Biochemist: How does a binder cover a site where hydrophobic side chains lie among acidic residues and exposed backbone groups? That is the problem posed by this DUF7352 domain-containing protein from a Bacteroidales bacterium.

The target is: MKKIYKYTLQIEDKQTLKLPEGSKILSVAEQNNSIVLYALVNTATENVEHVSILIHGTGHPADDVEDYTFLGTVKLYGGDLMFHVFYKKI

The starting 91-residue minibinder is: NNPLSDEGLSPEQKQRRMYSLVEAYMSRILEGIEAGYGDELPDEEVREFYRLAKKYRAIPADDAQARRLQALAARLAAALEEVRREKRRRQ

Modelled complex:
């Protein structure tokens, strides 16, 4: 059976997220002044895969995103902080 | 060190988390300008970052975190004024 799960991210330049094997990353959004990631996951497997996440603000250095997939932009604190989220399955 | 979100935080903890995130955000902008990339910023982004810097330069300086953020905001505003001046000089 597949379900959509929410994963709350750290606000950091780079992090690794563990997901069930075969997960499909869907979107990011703001919640409680943080960034949440939604993924379609297979609940029947115990196998995991790792996803590298990059988060960069507007105007910040972002040379490391070239081999990543853009996921979305999230507004925090009424737009004072604008974060762009990228991922790569590793 | 920062909590994952504002969930379950007191008003003081929410402010401390916000100031920490804003400090990191503005530090990255300033880092790019000091590395020589300020003239590559579109005029709209220069204006928006200047507005952001002025906002946090005006916060109360109640504790060490707030004073650090205020000082950083002042540095960023000054750097953005220089970027604006250079852009006008080249027109």
């Amino acid at each position: 059976m597949k379900k959509i799960y929410k994963y709350t991210l750290q606000i950091e330049d780079k992090q690794t997220l563990k997901l069930p094997e075969g997960s499909k990353i869907l979107s990011v959004a703001e919640q409680n002044n943080s960034i949440v990631l939604y993924a379609l996951v297979n609940t029947a497997t115990e196998n995991v895969e790792h996803v590298s996440i990059l988060i960069h603000g507007t105007g910040h250095p972002a040379d490391d995103v070239e081999d990543y997939t853009f996921l979305g932009t999230v507004k925090l604190y009424g737009g004072d902080l604008m974060f762009h989220v990228f991922y790569k399955k590793i | 060190n920062n909590p994952l979100s504002d969930e379950g935080l007191s008003p003081e903890q929410k402010q401390r988390r916000m100031y920490s995130l804003v400090e990191a955000y503005m530090s990255r902008i300033l880092e790019g300008i000091e590395a020589g990339y300020g003239d590559e910023l579109p005029d709209e982004e220069v204006r928006e970052f200047y507005r952001l810097a002025k906002k946090y330069r005006a916060i109360p300086a109640d504790d060490a975190q707030a004073r650090r953020l205020q000082a950083l905001a002042a540095r960023l505003a000054a750097a953005l004024e220089e970027v604006r001046r250079e852009k006008r000089r080249r027109q």

Structural biologist: It has to bury the nonpolar groups while giving the polar ones partners, here using a loop and two helices. All structures and outcomes we discuss are computed, with no experiment behind them.

Biochemist: Each variant is compared with the best design so far, the parent sequence. Characterise the outcome of L4A with V22I.

Structural biologist: Predicted binding is unchanged. In the binder's loop, Ala4 gives up leucine's packing against target Thr8 and Gln10, while Ile22 on helix 1 settles against target Leu81. The effects may cancel, or both be small. Neither mutation is kept.

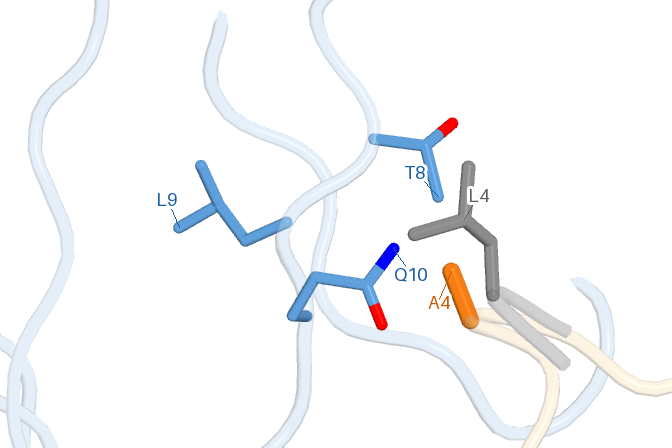
L4A beside target Thr8, Leu9 and Gln10, with the old side chain gray, the new one orange and target residues blue. These views use one predicted model apiece and draw its polar contacts as dashes; the description keeps to bonds found in a majority of the models.

Biochemist: How do D6E and F49M alter the interaction?

Structural biologist: They leave the modelled interaction about as strong, so the parent sequence stays. The longer Glu6 keeps the loop's backbone hydrogen bond to target Asn32 and reaches target Tyr77. On helix 2, Met49 contacts target Gly59 but loses Thr58.

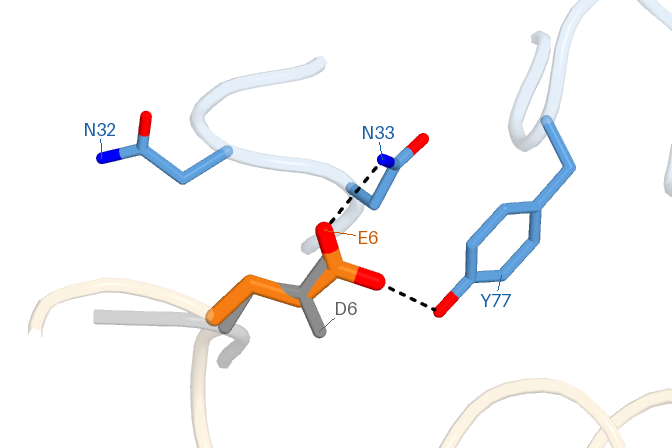
D6E with target Asn32, Asn33 and Tyr77.

Biochemist: True or false: V22A with Y25W strengthens binding.

Structural biologist: False; predicted binding is far weaker, with no reliable placement. Binder Tyr25 normally nestles among target Gly57, His60, Leu81 and Phe83 and hydrogen-bonds to the Met82 backbone. Bulkier tryptophan lacks that hydroxyl and may not fit, though Val22 is shortened too.

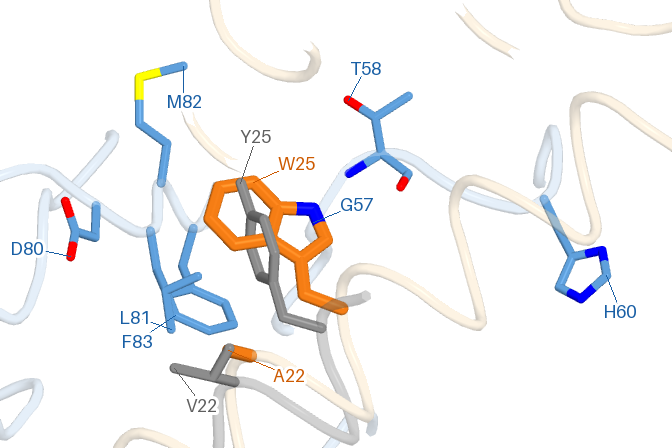
Y25W and V22A near target His60, Leu81, Met82 and Phe83.

Biochemist: What is the outcome of M18R with G32Q?

Structural biologist: Improved binding is predicted, making this the parent sequence. On helix 1, Arg18 preserves methionine's packing against target Tyr77 and adds a salt bridge to target Asp80. Gln32 reaches target Pro61, where glycine has no lasting contact. Either addition could explain the gain.

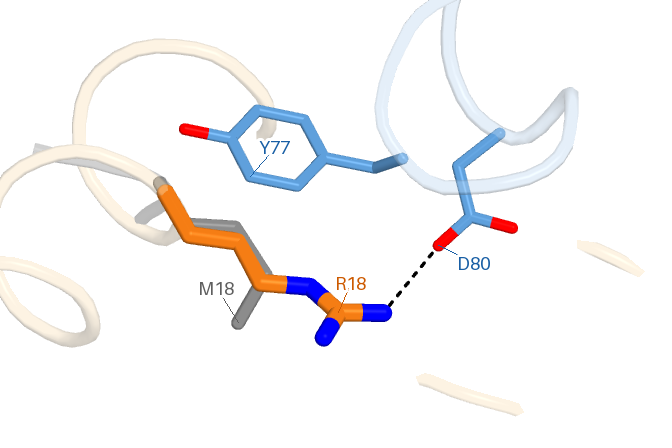
M18R with target Tyr77 and Asp80.

Biochemist: State how R18M and Q32D alter the interaction.

Structural biologist: The computed interaction is diminished. Restoring methionine removes the bridge to target Asp80, and the shorter Asp32 only grazes target Gly59 and Pro61. Both contacts fade together, so their contributions remain unresolved. The binder keeps Arg18 and Gln32.

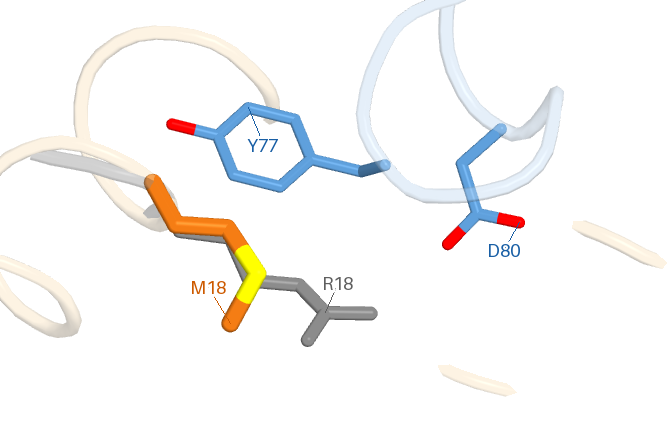
R18M with target Tyr77 and Asp80.

Biochemist: True or false: L21I with Y56F tightens binding.

Structural biologist: False; expected binding falls sharply. Ile21 on helix 1 retains target Ile11 and Tyr77 and adds Phe83. On helix 2, however, Phe56 loses tyrosine's hydrogen bond and packing with target Asp80, and binder Lys55 stops packing there. The missing hydroxyl is a plausible cause, though isoleucine's branching may contribute.

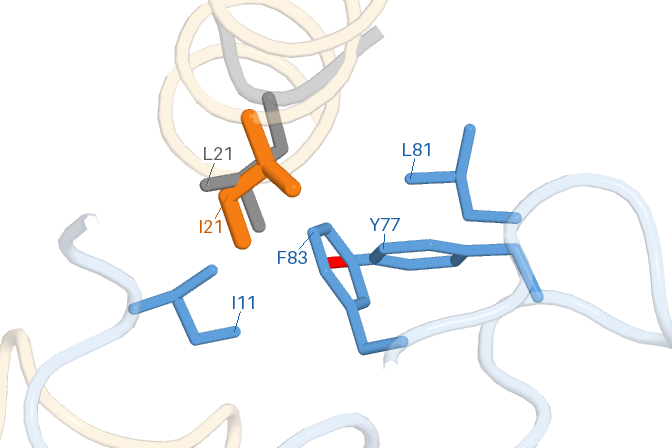
L21I among target Ile11, Tyr77, Leu81 and Phe83.

Biochemist: Characterise R17H with I29R.

Structural biologist: Predicted binding is greatly impaired. On helix 1, Arg17 hydrogen-bonds to target Tyr77 and the Asn33 backbone; histidine makes neither bond, probably for lack of reach. Binder Asp6 also loses target Asn32 and Asn33. Arg29 gains a bond to the target's Thr58 backbone, apparently insufficient compensation.

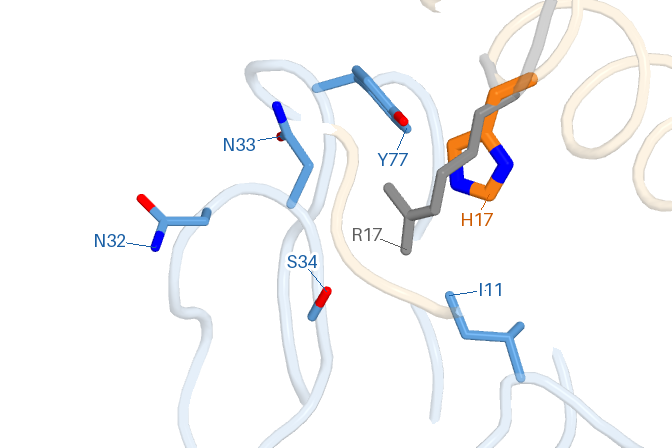
R17H near target Asn32, Asn33 and Tyr77.

Biochemist: What do R18Y and L52R do to the interaction?

Structural biologist: It is much diminished in the model. Tyr18 trades the salt bridge with target Asp80 for a hydrogen bond. Arg52 on helix 2 adds bonds to the target backbone at Gly79 and Asp80, but binder Lys55 and Tyr56 no longer pack against that aspartate. Arginine may crowd its neighbours.

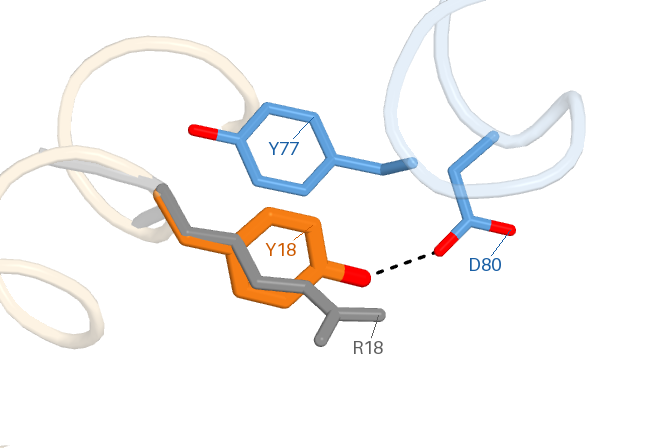
R18Y with target Tyr77 and Asp80.

Biochemist: True or false: R18F with K55H strengthens binding.

Structural biologist: False; modelled binding is far weaker, and the binder sits differently. Both salt bridges to target Asp80 disappear. Phe18 now lies against target Ile11, Glu12, Asp13 and Ile55, while binder His55 bonds to target Glu12. The positive charges may help set the original orientation.

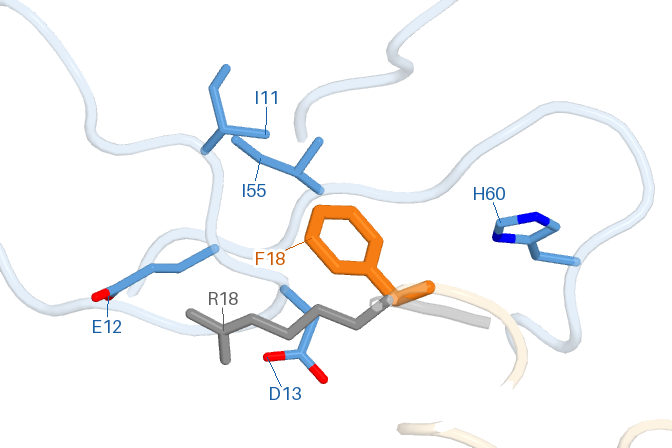
R18F near target Ile11, Glu12, Asp13 and Ile55, with the old binder laid onto the new pose.

Biochemist: How does I29R with K55E fare?

Structural biologist: Severely impaired binding is predicted, without a trustworthy arrangement. Binder Ile29 only brushes target His60, whereas Lys55 pairs with target Asp80. Glutamate there would probably repel the aspartate, although Arg29 could share the blame.

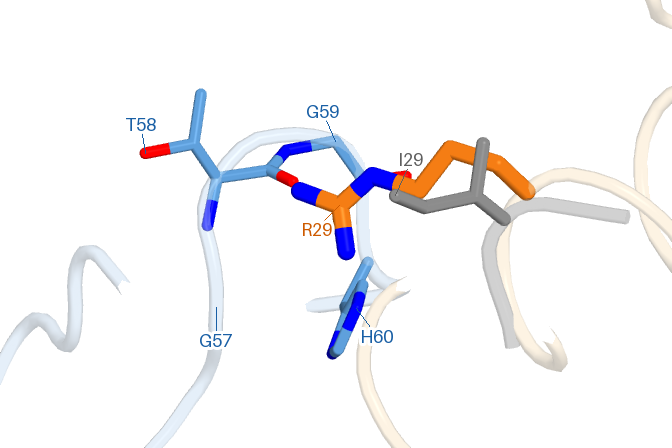
I29R near target Thr58, Gly59 and His60, with the variant laid onto the earlier pose.

Biochemist: How do L4A and F49Y alter the interaction?

Structural biologist: The predicted interaction is enhanced, and both mutations enter the parent sequence. Where Phe49 simply rests against target Thr58, Tyr49 hydrogen-bonds to that residue's backbone and to target His60. Binder Ile29 also gains contact with target Gly59. Ala4 loses packing with target Gln10 and a backbone bond to Ser34, so the new hydroxyl seems the likelier benefit, though no variant isolates it.

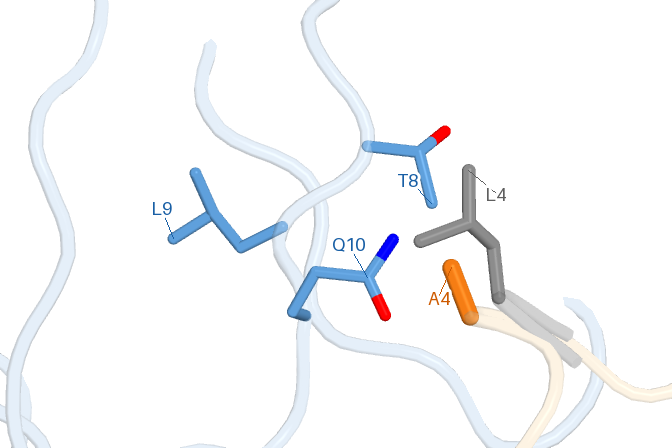
L4A beside target Thr8, Leu9 and Gln10.

Biochemist: True or false: S20A with A24R improves binding.

Structural biologist: False; computed binding is essentially unchanged, and neither is retained. On helix 1, position 20 has no persistent target contact either way. Arg24 gains a hydrogen bond to the target's Ile11 backbone, perhaps only repaying the cost of shedding water.

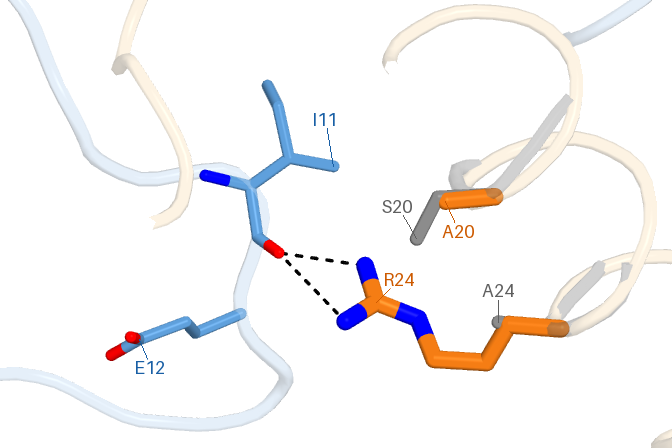
A24R and S20A with target Ile11 and Glu12.

Biochemist: Characterise D6L with R28Y.

Structural biologist: Expected binding is heavily impaired, and no convincing pose emerges. Leucine cannot reproduce the polar side chain of Asp6 beside target Asn33, and tyrosine cannot replace the salt bridge from Arg28, on helix 1, to target Asp13. Either loss could matter.

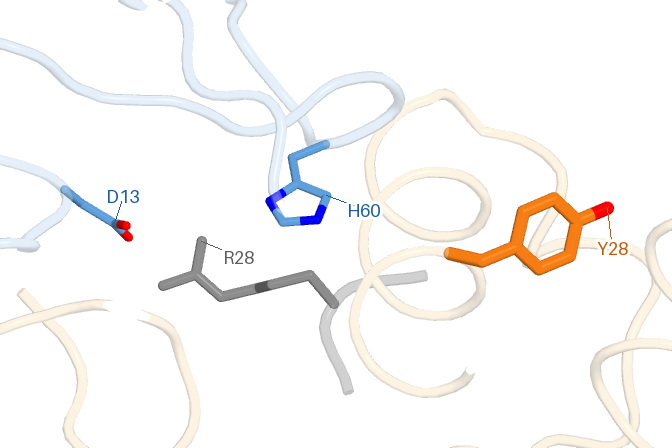
R28Y near target Asp13 and His60, with the variant laid onto the earlier pose.

Biochemist: State the effect of S5I with Y25W.

Structural biologist: The modelled interaction is greatly diminished, leaving the binder's position uncertain. Ser5 in the loop only skims target Asn32, Asn33 and Ser34. Tryptophan at binder position 25 now fares badly alongside two different mutations, strengthening the inference that it suits this pocket poorly.

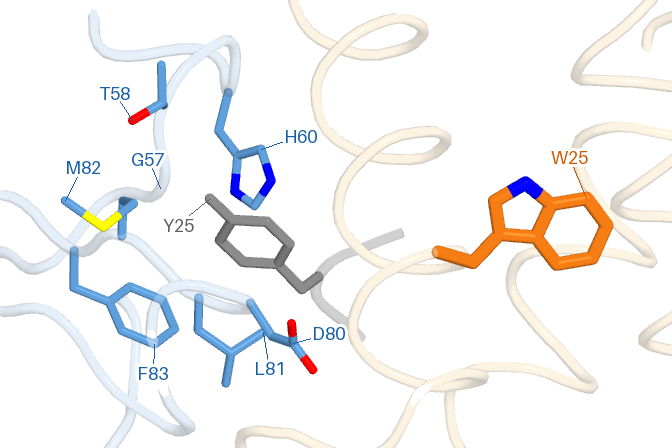
Y25W among target Gly57, His60, Leu81, Met82 and Phe83.

Biochemist: True or false: L21W with Y25Q strengthens binding.

Structural biologist: False; predicted binding gets much weaker. Gln25 keeps packing against target His60 and Leu81 but loses Gly57, Phe83 and the Met82 bond. Trp21 exchanges target Tyr77 for Leu81, and binder Tyr49 loses its bond to target His60. Glutamine probably underfills the pocket, while tryptophan may disturb its edge.

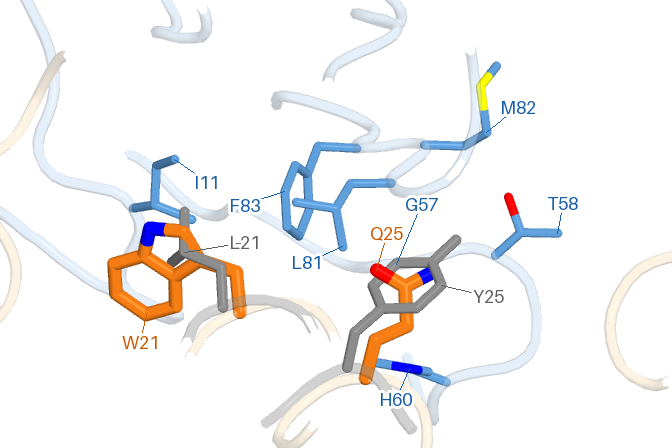
Y25Q and L21W near target Ile11, His60, Leu81 and Phe83.

Biochemist: What is the outcome of E7V with Y25G?

Structural biologist: Strongly impaired binding is predicted. Gly25 retains only the backbone hydrogen bond to target His60. Val7 in the loop packs against target Asn32, and binder Leu21 and Val22 close onto target Leu81, but these gains seem unable to replace the ring.

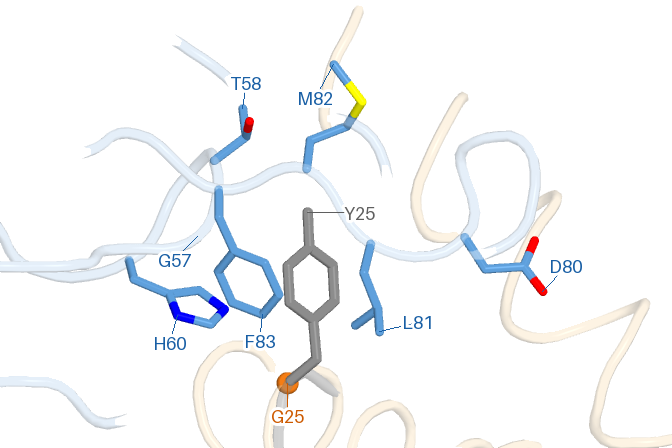
Y25G among target Gly57, His60, Leu81, Met82 and Phe83.

Biochemist: Which design comes out best overall?

Structural biologist: The one carrying L4A, M18R, G32Q and F49Y, with a confidently modelled interface and better predicted binding than the start: NNPASDEGLSPEQKQRRRYSLVEAYMSRILEQIEAGYGDELPDEEVREYYRLAKKYRAIPADDAQARRLQALAARLAAALEEVRREKRRRQ

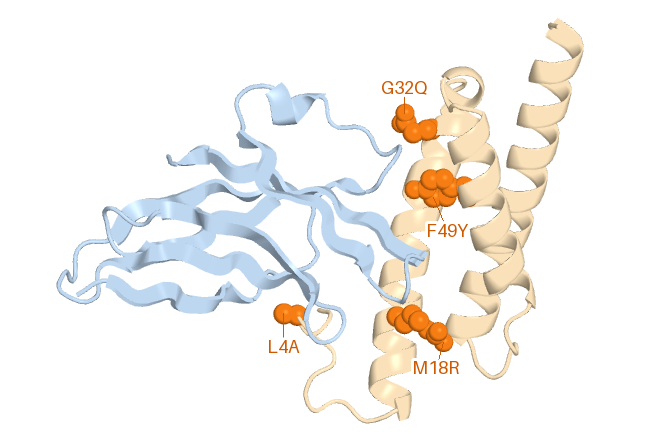
The whole final complex, with the target pale blue, the binder pale orange and side chains that differ from the start as orange spheres.

Biochemist: So what does this target want from a binder?

Structural biologist: The predictions favor Tyr25 at the binder's centre, its ring enclosed and its hydroxyl meeting target backbone, with Leu21 covering target Ile11 and Tyr77. Around these, binder Asp6 and Arg17 hydrogen-bond to the target's asparagine loop, and Arg28 pairs with target Asp13. Binder Tyr49 and Gln32 suit the target loop from Thr58 to Pro61.

Target Asp80 appears to want positive charge, hydrogen-bond donors and close packing, supplied by binder Lys55, Tyr56 and Leu52. Binder Arg18 is favored nearby, although the final model shows only its packing against target Tyr77, so its salt bridge is uncertain.

Because the mutations come in pairs, individual assignments remain inferences. Still, the predictions argue against replacing Tyr25, removing positive charges facing the aspartates, or sacrificing established hydrogen bonds for extra contacts elsewhere.